# Reading the Interface Between a Minibinder and an Amycolatopsis ATPase

A phenylalanine on one of the target's helices is the natural place to start: this single aromatic side chain meets binder residues from a loop and from a helix. The target is an ATPase from Amycolatopsis, and the sequence shown may be one domain of it. The binder is a small protein that lays two helices against it. Structures and effects on binding alike are computed here, not measured in any experiment.

Target: MFERFTGDARAAVVEAQRDALAHNSPEIAPLQVLTALLRVPDSGARRVLHRLGVPAEEIVAEAERVRRRGGISLAEAEALGEFGIDVDEIVDRIERAHGPNALDAARARPGRRGRVPLTGDAKKTLELSLKELVRAGGKRLGSEHILLALAVLRGPASDVLARFGLDAPRLRQAVS
Starting binder: MSEEEKEWRKFTKRVLKFAEEEKDEIMKRLNKDKKAGKYSDEQVQWVRDMLDNMIKGLRKGLK

This is the structural model for those sequences.
Amino acid sequence: MFERFTGDARAAVVEAQRDALAHNSPEIAPLQVLTALLRVPDSGARRVLHRLGVPAEEIVAEAERVRRRGGISLAEAEALGEFGIDVDEIVDRIERAHGPNALDAARARPGRRGRVPLTGDAKKTLELSLKELVRAGGKRLGSEHILLALAVLRGPASDVLARFGLDAPRLRQAVS
Amino acid sequence: MSEEEKEWRKFTKRVLKFAEEEKDEIMKRLNKDKKAGKYSDEQVQWVRDMLDNMIKGLRKGLK
Repeated sequence: MFERFTGDARAAVVEAQRDALAHNSPEIAPLQVLTALLRVPDSGARRVLHRLGVPAEEIVAEAERVRRRGGISLAEAEALGEFGIDVDEIVDRIERAHGPNALDAARARPGRRGRVPLTGDAKKTLELSLKELVRAGGKRLGSEHILLALAVLRGPASDVLARFGLDAPRLRQAVS
Repeated sequence: MSEEEKEWRKFTKRVLKFAEEEKDEIMKRLNKDKKAGKYSDEQVQWVRDMLDNMIKGLRKGLK
């Protein structure tokens, strides 16, 4: 249960569920956890970002660009470019044919849904955040520990954070 | 089925068809390049996995 979570860590989980239901999302991945986390005002995660001089809103905007690309991070898009594949052009062609945000809209099946499940990677993120809490000697899991875990687990969320210079060592130092 | 869901399914089928055609053309080219020695099996599979990941939600949604 979430008895060991701070209020802002709980609020991040609640916001991730709210956002997923509002957008008819079939699952909650680390990227959705990241955006939900940063939407919680006055959170530990936002205070860490403020200390590091990184605007949370720009991280959310980059995460939204990754969502528009169907979950392909900028780093992954660049790697695909080495094979002559321009992902942004593919997305642009889809949007010219079917409207803005067509790829995301096509994933958003209308209708009521119950509790939205976490992906395996989102569950691993929460597990890693507990490890980071223990490493820091803390008693309650805060949104800052979840933020750090998102940088540790390789994937689109860590790629977004890395774009802003937010790797695990830097975040670990700021959280401690 | 609601009218909103029927329209969403029509829209999503069009988007999926477009995306599958893009993927098929890319994979056709990469498999030719692999036979020519330009790419490894692992590289081509990685690209396939990335493109599949990009569109897999569309396939699941139509089920």

The phenylalanine is the target's F83. In the starting model, the binder's Y39, Q43, W46 and V47 all pack against it. Further along, F11 and V15 on the binder's helix 1 rest on the target's H98 and A106, while M50, M54 and L58 on helix 2 cover a greasy strip that includes L80 and L103. Charge matters too: the binder's E22 pairs with the target's R93. Each trial below is compared with the parent, meaning the best design so far, which at first is the starting binder.

1. Near the end of the binder's helix 2, G61 only grazes the target's R109. State whether G61W is favourable or unfavourable for binding. Neither; it is predicted to be neutral, and the parent stays. W61 packs on the target's P26 and R107, but W8 loses its H-bond to the backbone of A105 and L58 loses L103. Perhaps the gains and losses offset each other.

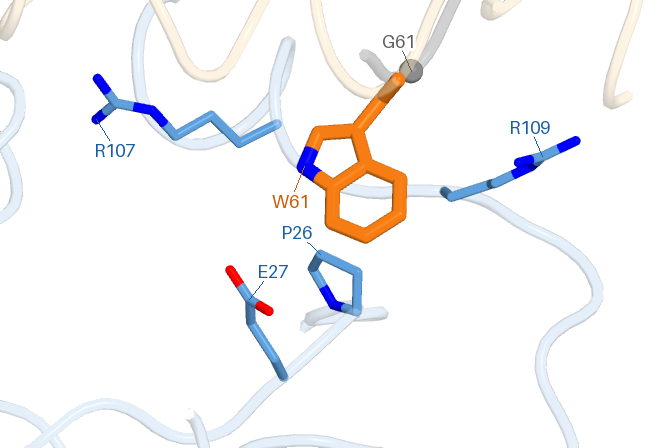
Close-up of G61W, with the old side chain gray, the new one orange and the target's P26, E27, R107 and R109 blue. In every panel, a dashed line is a polar contact in that particular model; the description keeps to bonds found in a majority of the models.

2. Three binder residues with only slight contacts change together: A19 lies near the target's I94, L30 near F83 and I85, and K63 near R109. Is binding to the target enhanced by the A19S/L30Y/K63R variant? No, it is predicted to be greatly diminished, so the parent is kept. Y30 actually gains packing on F83 and I85 and an H-bond to the backbone of F83 and G84. S19 and R63 still touch the target only lightly. The contacts do not explain so large a drop, and no single mutation can be blamed.

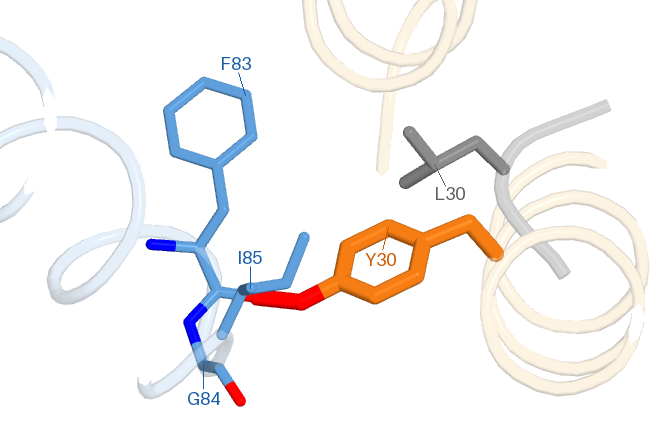
Close-up of L30Y, with the target's F83, G84 and I85.

3. Midway along helix 1, the binder's F18 packs on the target's R93, I94 and A97. Is F18K a neutral change as far as binding goes? Yes, neutral by prediction, and the parent is unchanged. K18 packs on I94 and H98 instead. Lysine's long carbon chain can probably stand in for part of the lost aromatic contact.

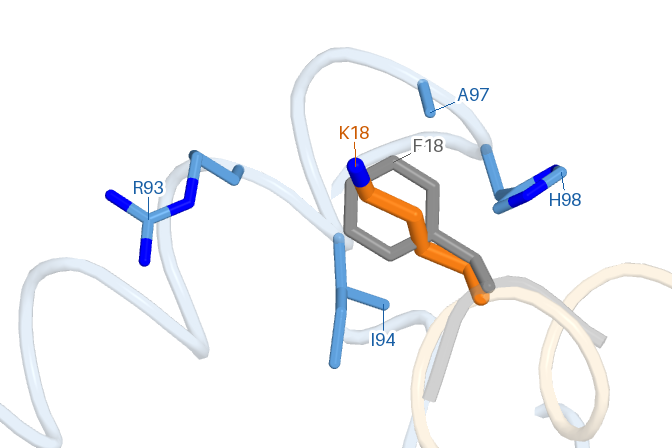
Close-up of F18K, with the target's R93, I94, A97 and H98.

4. L30, at the far end of helix 1, has slight contact with the target's F83 and I85. Weaker or stronger: the binder with L30V? Neither, according to the model; the parent remains. V30 keeps only a light touch on I85, while the neighbouring I26 gains packing on I90. Trimming a side chain that contributes little contact would be expected to cost little.

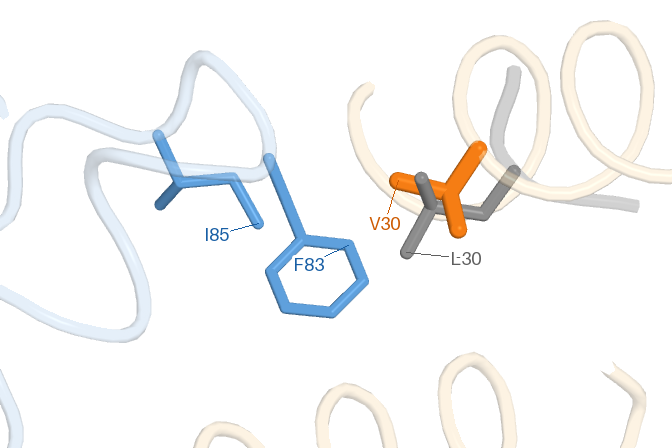
Close-up of L30V, with the target's F83 and I85.

5. The binder's V15 sits in the middle of helix 1, against the target's H98 and A106. Evaluate how V15F affects this binder compared with the parent. It probably underperforms by a wide margin, and is not carried forward. F15 reaches I94, H98 and A102, but F11 loses its packing on A102 and A105, and W8 loses its H-bond to the backbone of A105. The larger ring may crowd its neighbours.

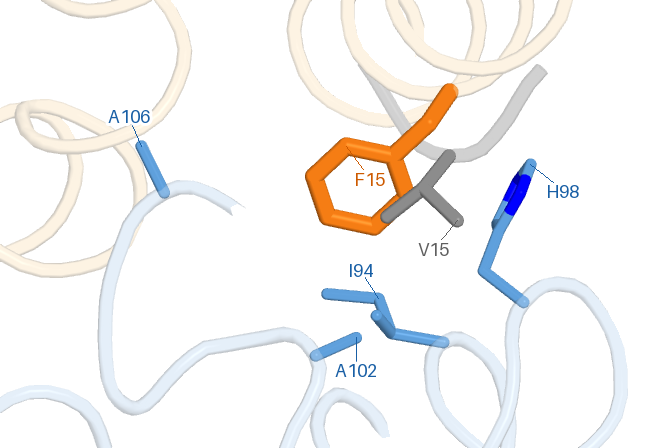
Close-up of V15F, with the target's I94, H98, A102 and A106.

6. Three mutations arrive together: F11M, where the phenylalanine packs on the target's H98, A102, A105 and A106; F18Q, where it packs on R93, I94 and A97; and Q43R, where the glutamine packs on F83. State whether F11M/F18Q/Q43R is favourable or unfavourable for binding. Neither; the prediction is neutral, and the parent stands. M11 keeps only a faint contact with R107. Q18 packs on I94 and H-bonds to H98, while R43 stays on F83 and adds a salt bridge with E82. These gains may compensate for what F11 gave up, though the trial cannot separate them.

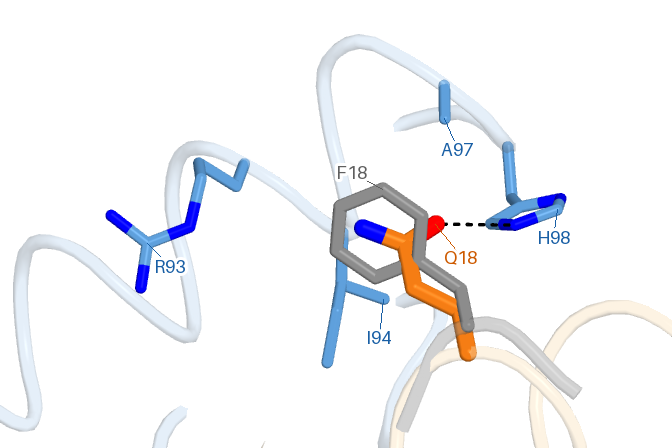
Close-up of F18Q, with the target's R93, I94, A97 and H98.

7. The binder's R9 lies close to the target's R109, a like charge. F18 packs on R93, I94 and A97, and R29 H-bonds to the backbone of F83 and G84. Is binding to the target enhanced by the R9P/F18H/R29E variant? Yes, predicted binding is enhanced, and this variant becomes the parent. H18 packs on I94 and H98 and also H-bonds to H98. P9 and E29 make no lasting contact with the target, and E5 loses its salt bridge with R109. Removing the like charge at position 9 may help, but the three mutations were not tested apart.

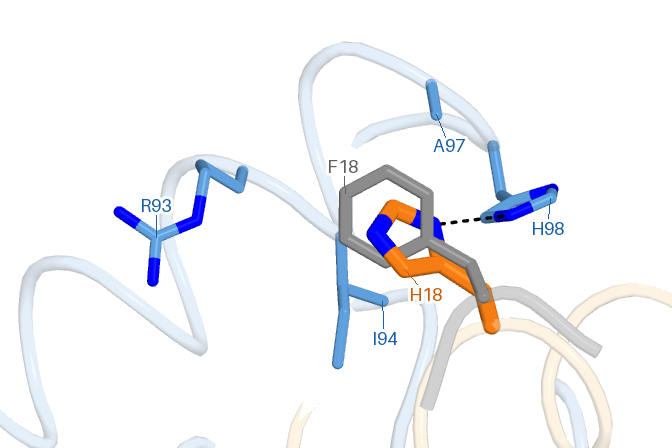
Close-up of F18H, with the target's R93, I94, A97 and H98.

8. Now three nonpolar binder residues change at once. V15 packs on the target's H98, A102 and A106, M50 on E76 and L80, and M54 on I72 and L103. Is V15A/M50K/M54K a neutral change as far as binding goes? No, it is predicted to be severely detrimental, and the parent is kept. The model no longer places the binder reliably, so new contacts cannot be read. Replacing greasy side chains with a smaller one and two charged ones plausibly weakens the nonpolar contact, but the share of each is unknown.

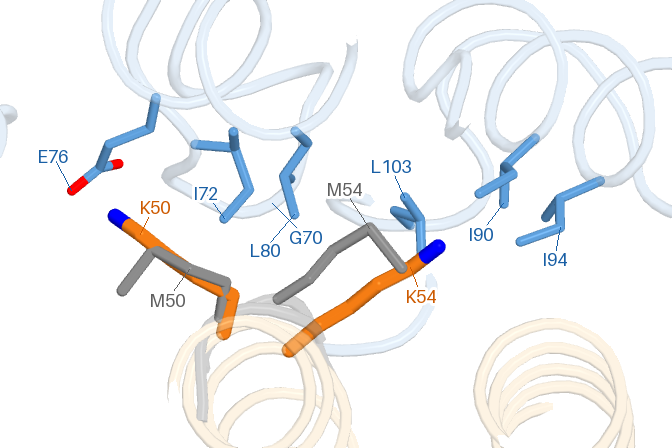
Close-up of M50K and M54K, the variant laid onto the earlier design's pose, with the target's G70, I72, E76, L80, I90, I94 and L103.

9. Near the start of helix 1, the binder's W8 packs on the target's A105, A108 and P110 and H-bonds to the backbone of A105 and A108. Weaker or stronger: the binder with W8I? Neither, by prediction, so the parent does not change. I8 makes no lasting contact with the target. Losing so much contact at so little predicted cost suggests that the tryptophan was adding less than its size implies.

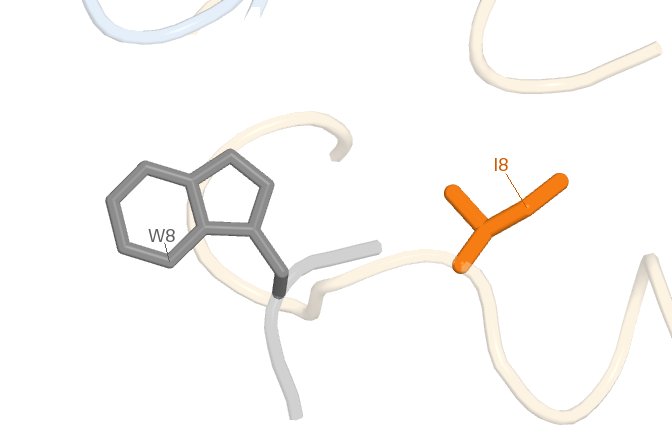
Close-up of W8I, the old binder laid onto the new pose, with no target residue close enough to be drawn.

10. The trials return to G61, still only brushing the target's R109. Evaluate how G61A affects this binder compared with the parent. It probably outperforms it, and G61A is carried forward into the new parent. A61 packs on R107, although W8 loses its H-bond to the backbone of A108. A small nonpolar side chain may add contact here without the bulk of tryptophan.

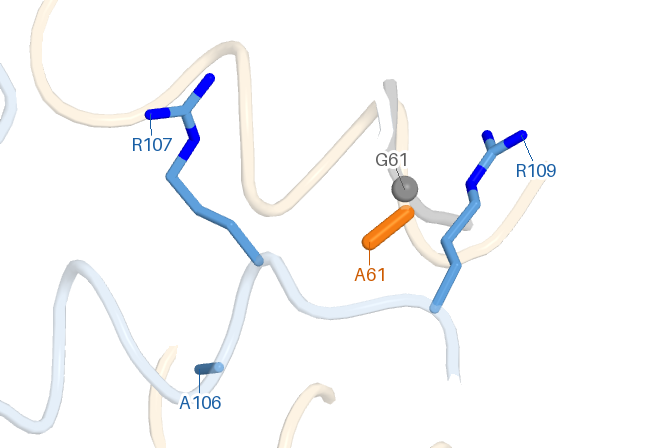
Close-up of G61A, with the target's A106, R107 and R109.

11. In this parent, the binder's E5 packs on the target's P110 and G111, F11 on A105 and A106, and I26 on I85 and I90. State whether E5R/F11Q/I26T is favourable or unfavourable for binding. Unfavourable, the model predicts, and the parent stays. R5 and Q11 make only slight contact, with P110 and H98 respectively, and T26 holds I85 but not I90. All three replacements weaken nonpolar packing, which may be the cause; which matters most is unresolved.

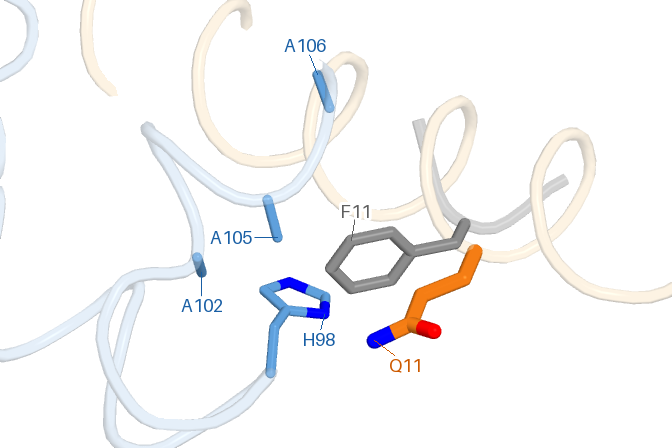
Close-up of F11Q, with the target's H98, A102, A105 and A106.

12. F11 is next changed alone, from its place against the target's A105 and A106. Is binding to the target enhanced by the F11M variant? No, it is predicted to be diminished, and the mutation is dropped. M11 packs on R107 instead. W8 exchanges its H-bond to the backbone of A105 for one to A108. The lost packing on the alanines is a likely reason.

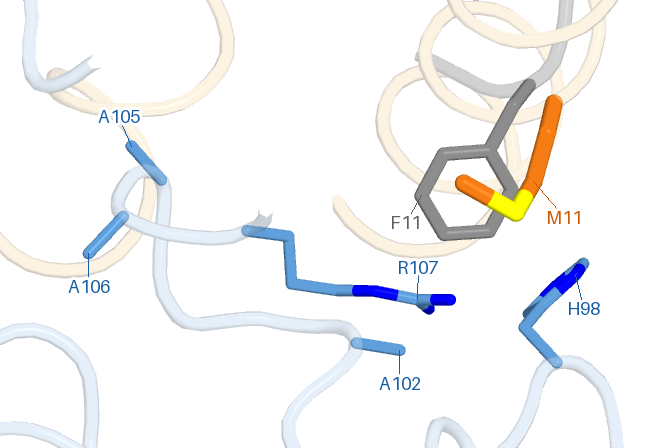
Close-up of F11M, with the target's H98, A102, A105, A106 and R107.

13. On helix 2, the binder's V47 packs on the target's L80, F83 and I85. Is V47I a neutral change as far as binding goes? No, it is predicted to be detrimental, and the parent is retained. I47 touches the same three residues, but L30 loses its packing on F83. There may be little room for even one extra carbon.

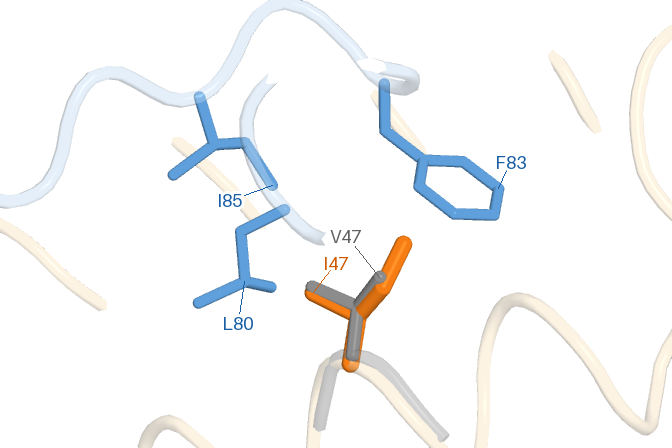
Close-up of V47I, with the target's L80, F83 and I85.

14. W8 now packs on the target's A105, A108 and P110, with an H-bond to the backbone of A105. Weaker or stronger: the binder with W8Q? Stronger, by prediction, and W8Q joins the parent. Q8 keeps that H-bond and the packing on A108 and P110. Elsewhere, E4 gains an H-bond to N24 and F11 gains packing on H98. A smaller polar side chain can apparently preserve the useful polar contact without the large ring.

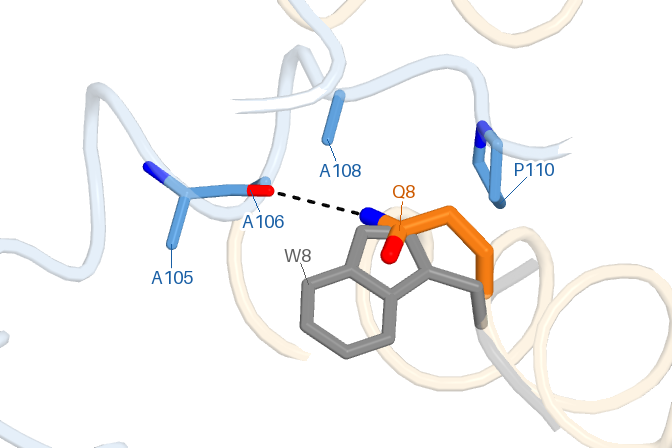
Close-up of W8Q, with the target's A105, A106, A108 and P110.

15. The binder's V47 still packs on the target's L80, F83 and I85. Evaluate how V47W affects this binder compared with the parent. It probably underperforms badly, and the parent is kept. W47 packs on F83 and I85, but the binder shifts on the target, and W46 loses A79 and L80. The much larger side chain probably does not fit in valine's place.

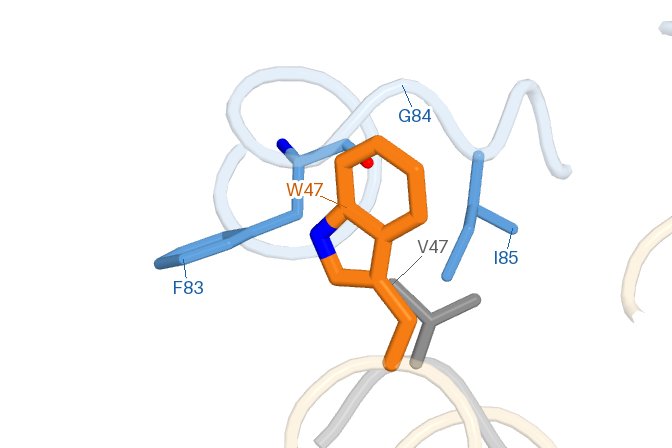
Close-up of V47W, the old binder laid onto the new pose, with the target's F83, G84 and I85.

16. F11 now packs on the target's H98, A102, A105 and A106. State whether F11Y is favourable or unfavourable for binding. Strongly unfavourable, according to the prediction, so it is rejected. Y11 packs on H98 and H-bonds to its backbone, but loses all three alanines. E4 also loses N24 and P110. The added hydroxyl may suit this nonpolar patch poorly.

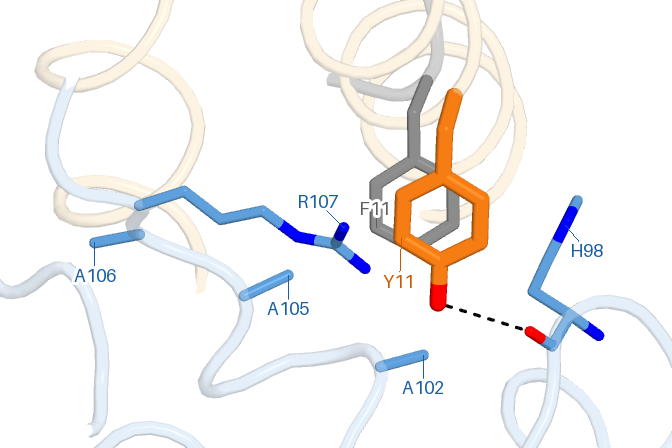
Close-up of F11Y, with the target's H98, A102, A105, A106 and R107.

17. V15 packs on the target's H98, A102 and A106. Is binding to the target enhanced by the V15T variant? No, it is predicted to be greatly diminished, and the parent stands. T15 keeps only A102, and the binder shifts: P9 moves onto G99 and P100, while E4 and E5 lose P110. Threonine is close to valine in size, so its polarity is the likelier problem.

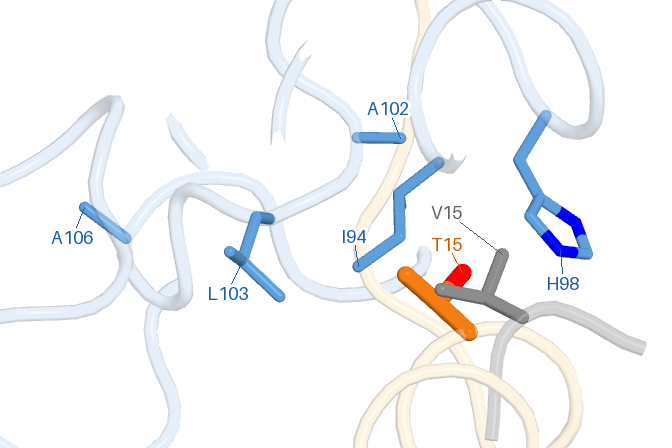
Close-up of V15T, with the target's I94, H98, A102, L103 and A106.

18. At the start of helix 1, the binder's E4 H-bonds to the target's N24 and packs on P110. Is E4L a neutral change as far as binding goes? Yes, the prediction is neutral, and the parent is unchanged. L4 keeps P110 but gives up N24, while E5 gains an H-bond to the backbone of G111. That new bond may make up for the lost one.

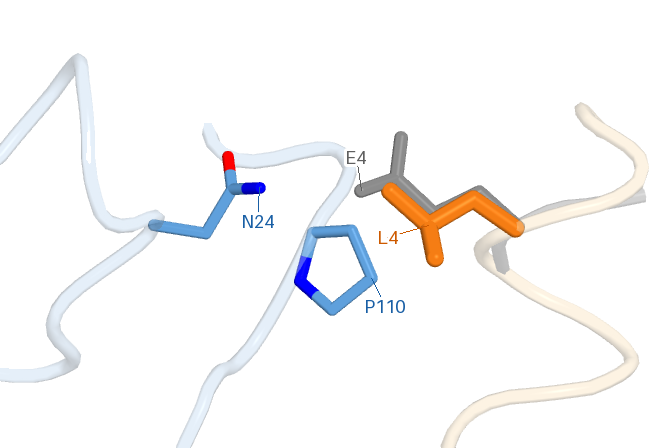
Close-up of E4L, with the target's N24 and P110.

19. The same E4, with the same contacts to the target's N24 and P110, is changed again. Weaker or stronger: the binder with E4S? Neither, by prediction, and the parent stays. S4 only skims P110 and loses N24. The H-bond to N24 seems to contribute little to predicted binding.

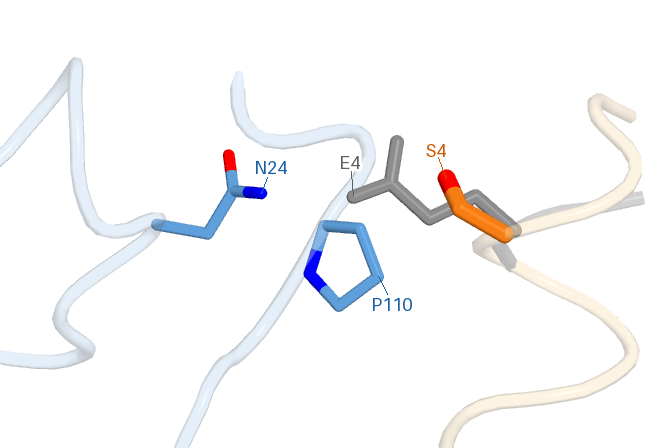
Close-up of E4S, with the target's N24 and P110.

The best design overall is therefore the parent left by W8Q. It carries W8Q, R9P, F18H, R29E and G61A, and is predicted to bind far better than the starting binder.

Final binder: MSEEEKEQPKFTKRVLKHAEEEKDEIMKELNKDKKAGKYSDEQVQWVRDMLDNMIKGLRKALK

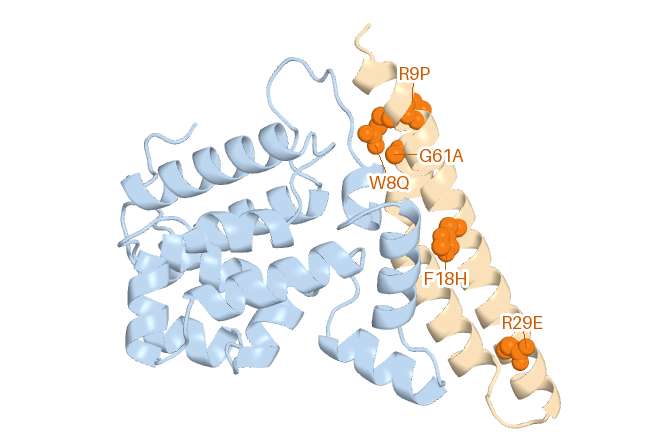
The whole final complex, target pale blue and binder pale orange, with the side chains that differ from the start as orange spheres.

What does this target want from a binder? The predictions favor a compact, nonpolar core. Position 15 should stay valine: phenylalanine and threonine each bring a large predicted loss, and alanine appears only in a failed combination. Position 47 also favors valine, since isoleucine is worse and tryptophan much worse. Position 11 favors phenylalanine over the target's alanines. Methionine and tyrosine both lose ground there when tested alone, although methionine was tolerated in one combination on an earlier parent. M50 and M54 look like nonpolar anchors, but their replacements were tested only together with V15A.

The edges are more forgiving. Position 18, beside the target's I94 and H98, accepts polar side chains, and histidine belongs to an improved combination. Position 8 favors glutamine, which keeps an H-bond to the backbone of A105, over a bulky tryptophan. Position 61 favors small alanine. Position 4 tolerates leucine or serine, and position 30 tolerates valine.

Avoid extra bulk at 47, and both bulk and polarity at 15. More tentatively, avoid positive charge near the target's R109, because the loss of R9 came with other mutations. The salt bridges from E22 to the target's R93 and from K60 to its E27 suit the charges there, but no trial tests them directly.